User: How can a nanobody grip a site where greasy side chains lie beside a row of lysines? The target is an HNH domain-containing protein from Faecalibaculum rodentium.

Target: MKYGYCFLCGKWSLLERHHIFGGAYRKKSEKYGLVVDLCGIECHREGPNAAHRNKETMDKLHQYGQKKYMCEHNANIDEFRQEFGKNYL

Starting nanobody: QVQLVESGGGLVQAGDSLRLSCAASGRTSGIFSLGWFRQAPGKERERVASIFWIGDDTDYADSVKGRFTISRDNAKRTLYLQMNTLKPEDTAVYYCAAEGLLSNYYWGQGTQVTVSS

Computed backbone of the complex, before any changes:
């Protein structure tokens, strides 16, 4: 764990790593760098807009992660869906 | 925090073109998309065009499709709106906006566009 600026809120804090695509896709998120650093309480776990407690935030993170993967790998939606099982756009 | 400053507005005649610019400064982590909104007197602010922060995917209001083009220059940290074939109905204050992943919005001060017949 390290100090830095939270990816979502910009606050200087102790950071936790959040894998954008979790569960079965956690290792792929790690492999492809689809990980963002979040302040642990407010944005990752417990705040009203935290990734783990807010569907809109999680949906936007999924869209962000999909676009990031597609741009970095020059991939289309079908190629993303094959790799991550679903289209989030 | 991201800060946005618009420029390029003015008075033009119907049929003319105009290009709006939006300079972005400050922290851009957590930004989901950039866009242009407009607000005519007595009306609600409406989305005109948007572009994802990553990639080139764009979206346009039906009233401007085919006439307006959103683009950006990442090296200059500048968002553009090219407005062609302007109509009096396009008269409004145009706002540059950034949408954060927390569903929050950052707004510029606005720039006036007036299209005379």
């Amino acid at each position: 764990m390290k100090y830095g600026y939270c990816f979502l809120c910009g606050k200087w804090s102790l950071l936790e790593r959040h894998h954008i695509f979790g569960g079965a896709y956690r290792k792929k998120s790690e492999k492809y760098g689809l990980v963002v650093d979040l302040c642990g309480i407010e944005c990752h776990r417990e705040g009203p807009n935290a990734a783990h407690r807010n569907k809109e935030t999680m949906d936007k993170l999924h869209q962000y992660g999909q676009k990031k993967y597609m741009c970095e790998h020059n991939a289309n939606i079908d190629e993303f869906r094959q790799e991550f099982g679903k289209n989030y756009l | 925090q991201v800060q946005l400053v618009e420029s390029g507005g003015g008075l033009v005649q119907a049929g003319d073109s105009l290009r709006l610019s939006c300079a972005a400064s400050g922290r851009t982590s957590g930004i989901f998309s950039l866009g242009w909104f407009r607000q005519a007197p007595g009306k609600e602010r409406e989305r005109v065009a948007s572009i994802f922060w990553i990639g080139d995917d764009t979206d346009y209001a039906d009233s401007v499709k085919g006439r307006f083009t959103i683009s950006r220059d990442n090296a200059k940290r500048t968002l553009y709106l090219q407005m062609n074939t302007l109509k009096p109905e396009d008269t409004a204050v145009y706002y540059c906006a950034a949408e954060g992943l927390l569903s929050n919005y950052y707004w510029g001060q606005g720039t006036q566009v007036t299209v005379s017949s």

Advisor: It has to bury nonpolar surface while leaving those charges paired or in water. The site joins a loop carrying target F7, L8 and C9 to a helix carrying K60, Y64 and K67. All structures and binding outcomes here are computed, not measured. Numbering runs sequentially along each chain, without an antibody scheme.

User: Which way does affinity move with binder F to Y at position 32, D to T at 57 and G to R at 100?

Advisor: Downward, by prediction. Originally, F32 in CDR1 rests against target K60 and Q63, D57 in CDR2 pairs with K67, and G100 in CDR3 grazes K60. The variant has no reliable pose, but losing a salt bridge and adding positive charge near a lysine could both hurt.

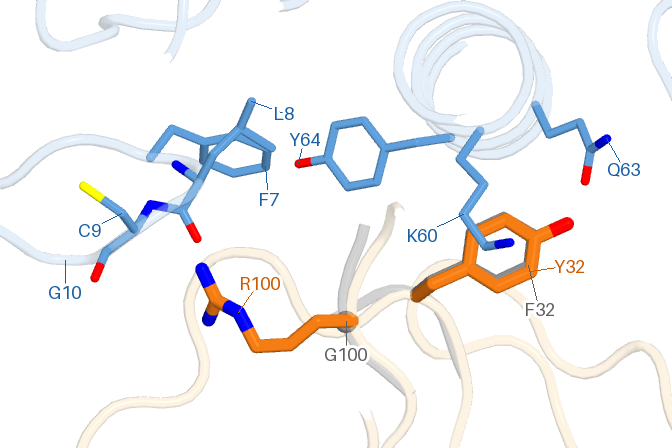
F32Y and G100R laid onto the earlier pose near target K60 and Q63, with old side chains gray, new ones orange and target residues blue. These views use one predicted model apiece and draw its polar contacts as dashes; the text follows the consensus of the predictions, so the two can differ.

User: Where does S to Q at position 29 land against the best design so far?

Advisor: On par, in the models. This CDR1 serine lies against target F7, while glutamine only brushes it, suggesting that the contact contributes little.

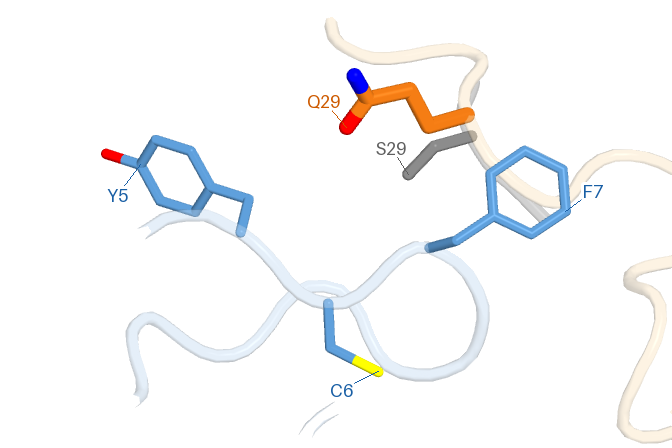
S29Q near target Y5, C6 and F7.

User: Do S to D at 29, F to W at 52 and D to G at 56 strengthen binding?

Advisor: Yes, predicted binding strengthens, and all three carry forward. Binder D29 still meets target F7, and W52 in CDR2 covers K67 and L89 as phenylalanine did. Position 56 has no lasting contact either way, and binder I54 leaves target C71. The larger ring may bury more surface, but no change is isolated.

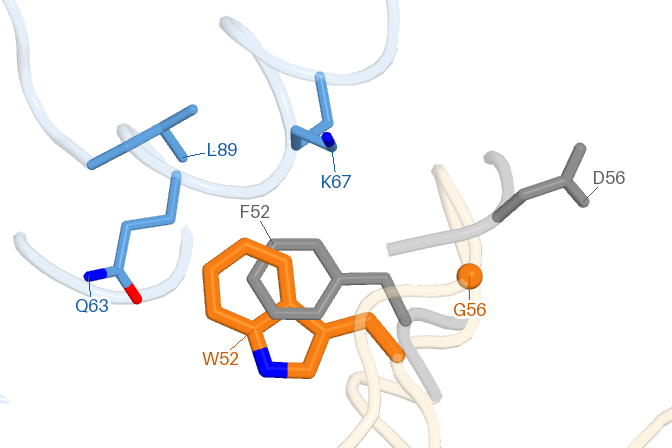
F52W and D56G with target Q63, K67 and L89.

User: What's the outcome of G to S at 30?

Advisor: A large predicted reduction. The glycine's backbone hydrogen-bonds to that of target F7. Serine loses this bond and leans on L8, while binder L101 loses target L61. Glycine probably permits a CDR1 shape that brings the backbones together.

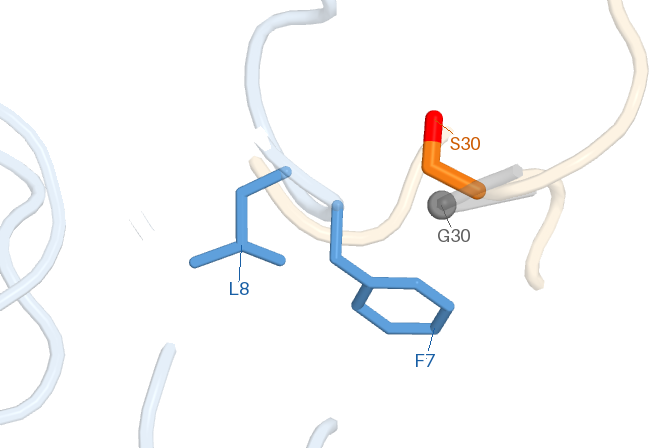
G30S beside target F7 and L8.

User: D to W at 57: gain, loss or wash?

Advisor: A heavy predicted loss, with no dependable pose. A bulky neutral ring cannot replace aspartate's salt bridge to target K67, which likely explains it.

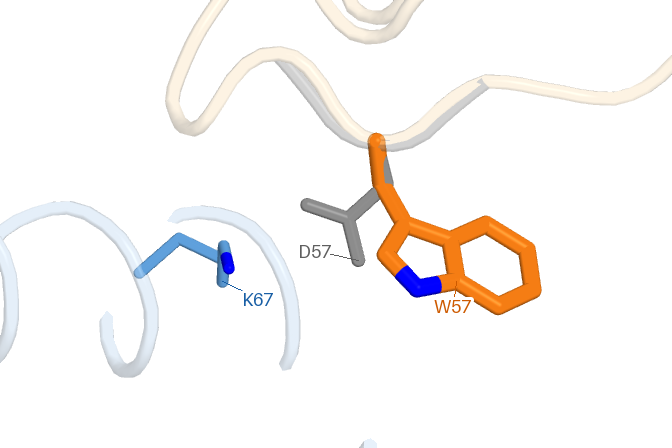
D57W laid onto the earlier pose beside target K67.

User: Where do D to E at 29, G to K at 100 and S to T at 103 send affinity?

Advisor: Sharply downward in the prediction, and the pose is uncertain. Beforehand, binder D29 touches target F7, G100 skims K60, and S103 in CDR3 hydrogen-bonds to E56 and K60. The new lysine may repel K60, or threonine's methyl may disturb those bonds.

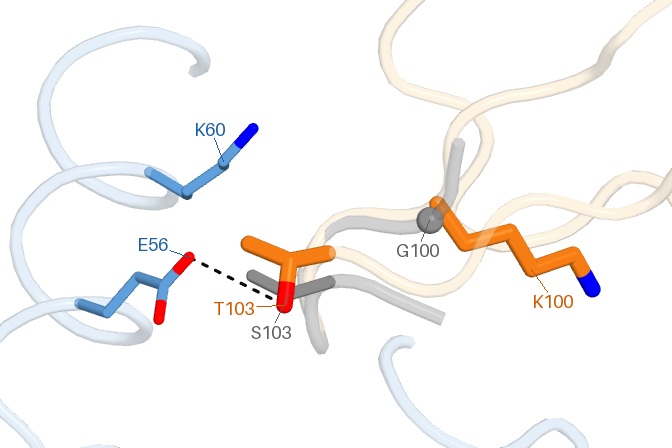
S103T and G100K near target E56 and K60.

User: How does L to I at 101 compare with the best design so far?

Advisor: Far above it, by prediction, so it is kept. This CDR3 residue spans the target's loop and helix, contacting F7, L8, K60 and L61. Isoleucine retains all these and adds Y64. Binder R27 trades its contact with target Y5 for a hydrogen bond to the C6 backbone, W52 reaches Q63, and L102 reaches N49. Branching nearer the backbone seems to fit this greasy patch better, settling the surrounding loops.

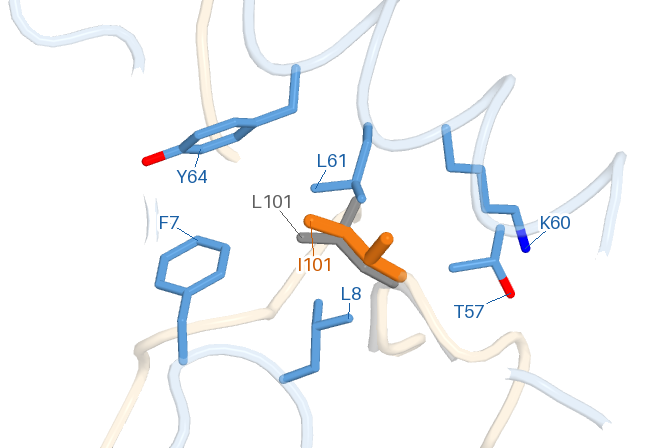
L101I among target F7, L8, K60, L61 and Y64.

User: Does G to I at 55 strengthen binding?

Advisor: No, modelled binding gets much weaker, and no trustworthy pose emerges. This CDR2 glycine just grazes target K67 and C71, so a branched side chain may crowd the helix or strain the binder's turn.

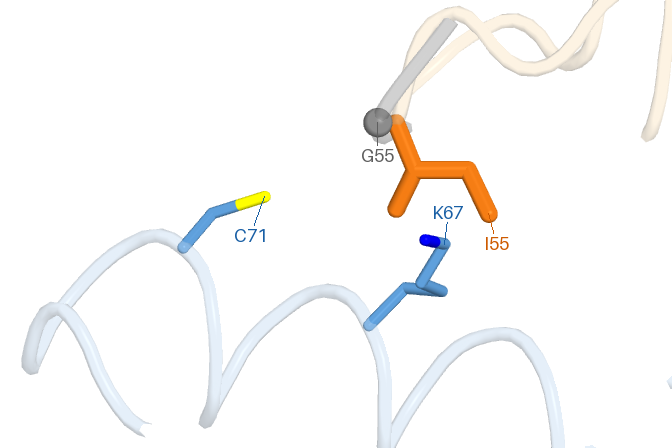
G55I laid onto the earlier pose near target K67 and C71.

User: What comes of R to G at 27?

Advisor: A predicted reduction. The CDR1 arginine hydrogen-bonds to the backbone of target C6 and F7, whereas glycine makes no stable contact. Arginine's reach and hydrogen-bond donors apparently help secure that loop.

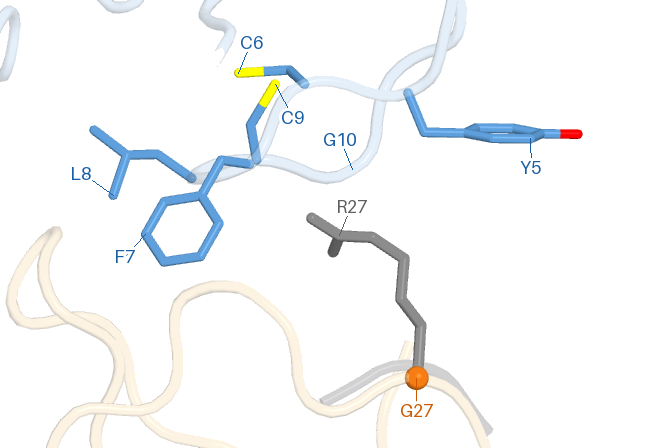
R27G beside target C6 and F7.

User: Gain, loss or wash for D to L at 29, E to D at 99 and L to I at 102?

Advisor: A computed loss. Binder position 29 still touches target F7, and position 99 in CDR3 keeps its salt bridge to K60. Isoleucine at 102 retains L8, C9 and N49 but misses C43. Binder R27 loses its bond to C6, though G100 gains one to K60. The lost contacts may matter, but the blame cannot be assigned.

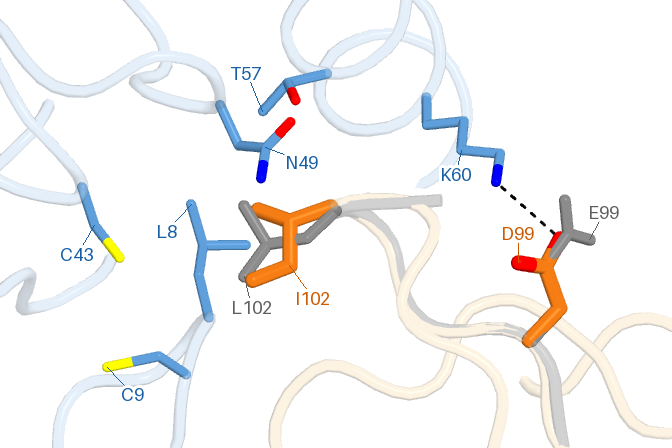
L102I and E99D near target L8, C9, C43 and K60.

User: Which direction does affinity take with R to N at 27, D to H at 29 and F to M at 32?

Advisor: Steeply downward, as modelled. Binder N27 bonds to the target's G10 backbone instead of C6 and F7, H29 shifts from F7 to Y5, and M32 leaves K60 and Q63 for Y64. Binder W52 also loses Q63 and L89, suggesting that the disturbance spreads beyond CDR1.

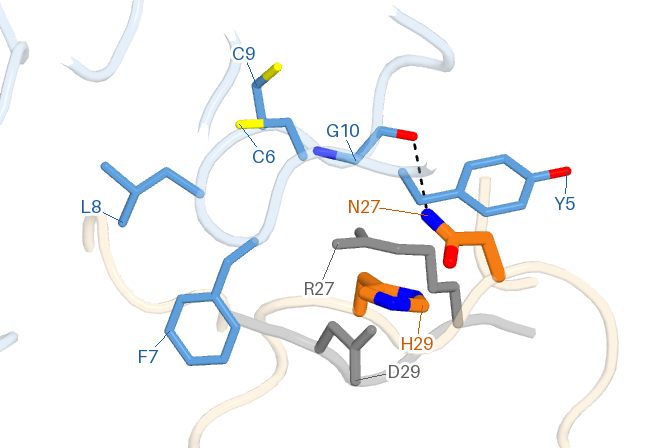
R27N and D29H near target Y5, F7 and G10.

User: Where do D to P at 29, F to L at 32 and D to S at 57 land?

Advisor: Far below the best design so far, in a prediction without a credible pose. The original residues meet target F7, the K60 and Q63 pair, and K67, respectively. Proline may distort CDR1, and serine lacks the charge to pair with K67.

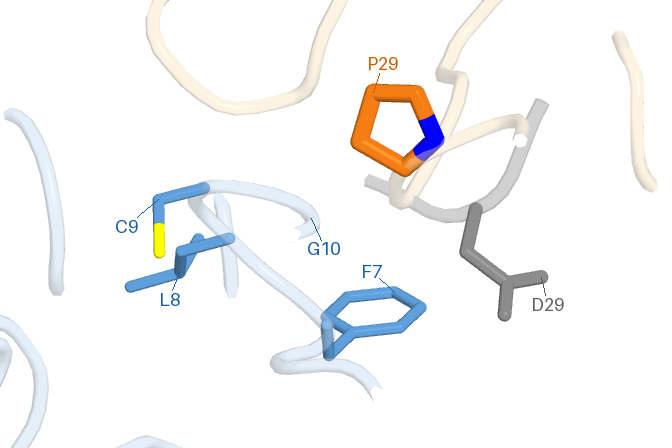
D29P near target F7 and L8.

User: Is binding stronger with F to L at 32, S to T at 33 and G to R at 100?

Advisor: No, it is predicted to weaken. Binder L32 keeps target K60 but swaps Q63 for Y64, and position 33 stays out of steady contact. R100 only brushes L8, C9 and K60, while binder S103 loses its bond to K60 and R27 its bond to C6. Arginine seems to add charge without finding a partner, though its effect is not isolated.

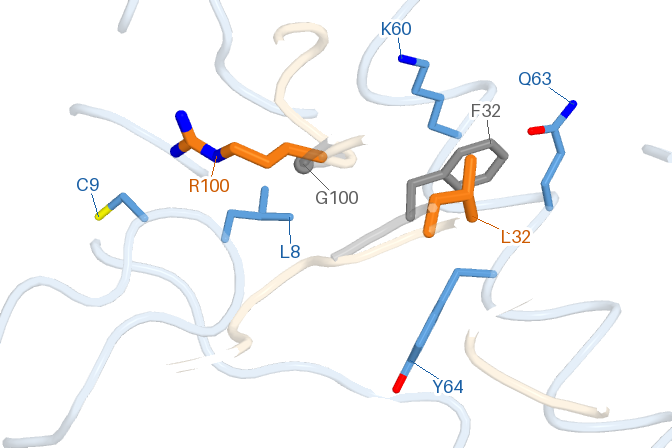
F32L and G100R near target K60, Q63 and Y64.

User: What results from D to Y at 29, G to T at 100 and I to W at 101?

Advisor: A large computed reduction. Binder Y29 moves from target F7 to Y5 and G10. W101 keeps isoleucine's partners and adds backbone hydrogen bonds to T57 and K60, and T100 also bonds to K60. Yet binder Q1, R27 and G30 lose their bonds to the backbone of target C9, C6 and F7. The added bulk plausibly pries the binder off that loop.

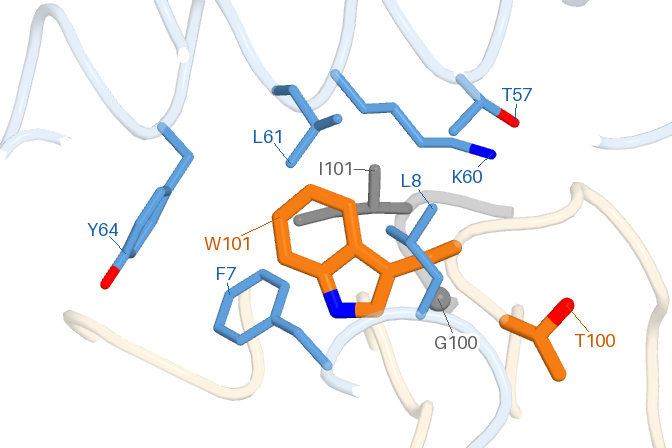
I101W and G100T near target F7, T57, K60 and Y64.

User: Is L to F at 102 a gain, loss or wash?

Advisor: A large predicted loss, leaving the pose unresolved. Leucine nestles among target L8, C9, C43 and N49, a space that may not accommodate a rigid ring.

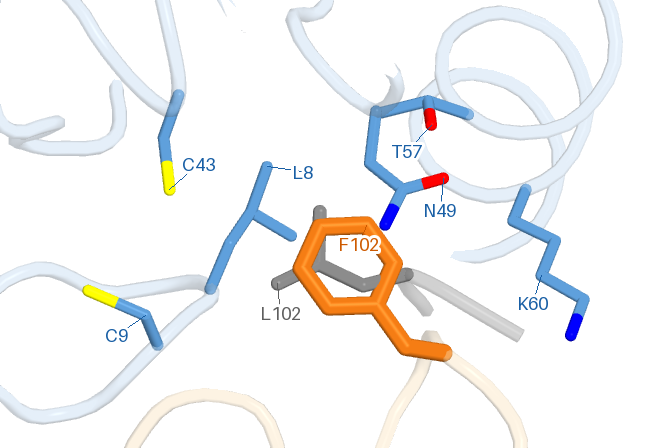
L102F near target L8, C9, C43 and N49.

User: Which way does I to Q at 54 move affinity?

Advisor: Far downward, by prediction. This CDR2 isoleucine lies against target Y64, K67 and K68, whereas glutamine merely skims K68, C71 and E72. Binder Q1 and R27 also lose bonds to C9 and C6. An aromatic ring and the lysines' carbon chains probably prefer a nonpolar partner.

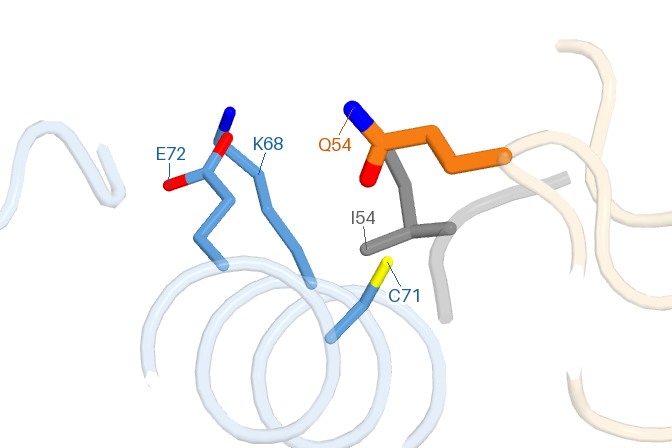
I54Q near target K68, C71 and E72, with the old binder laid onto the new pose.

User: Which design is best overall?

Advisor: The one from round seven, combining S to D at 29, F to W at 52, D to G at 56 and L to I at 101. Its modelled interface is confident, and it is predicted to bind far better than the start.

Final nanobody: QVQLVESGGGLVQAGDSLRLSCAASGRTDGIFSLGWFRQAPGKERERVASIWWIGGDTDYADSVKGRFTISRDNAKRTLYLQMNTLKPEDTAVYYCAAEGILSNYYWGQGTQVTVSS

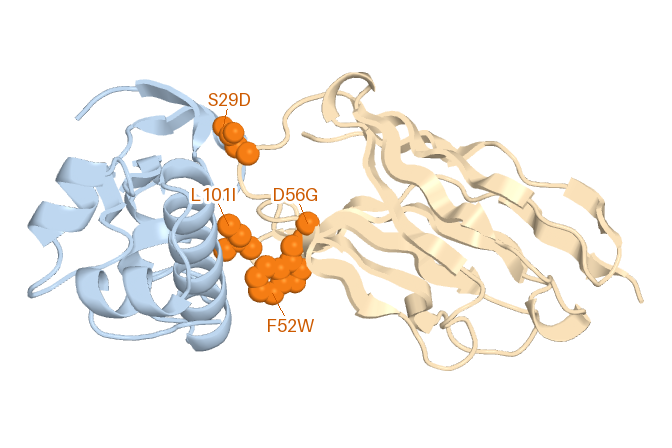
The final complex, with the target pale blue, the binder pale orange and side chains that differ from the start as orange spheres.

User: So what does this target want from a binder?

Advisor: The predictions favor aliphatic side chains of the right shape: isoleucine at binder 101 between the target's loop and helix, leucine at 102 against L8 and C9, and isoleucine at 54 against Y64. Aromatics at 32 and 52 cover the helix, though neither is tested alone.

Around that core, they favor R27 and G30 bonding to the target loop's backbone, D57 pairing with K67, and E99 and S103 engaging K60. Position 29 tolerates serine or glutamine and carries aspartate in the best design.

They argue against serine at 30, isoleucine at 55, glutamine at 54, a ring at 102 and removing the charge at 57. Replacing G100, particularly with a positive residue beside target K60, also looks unfavorable, although that evidence comes only from combined changes.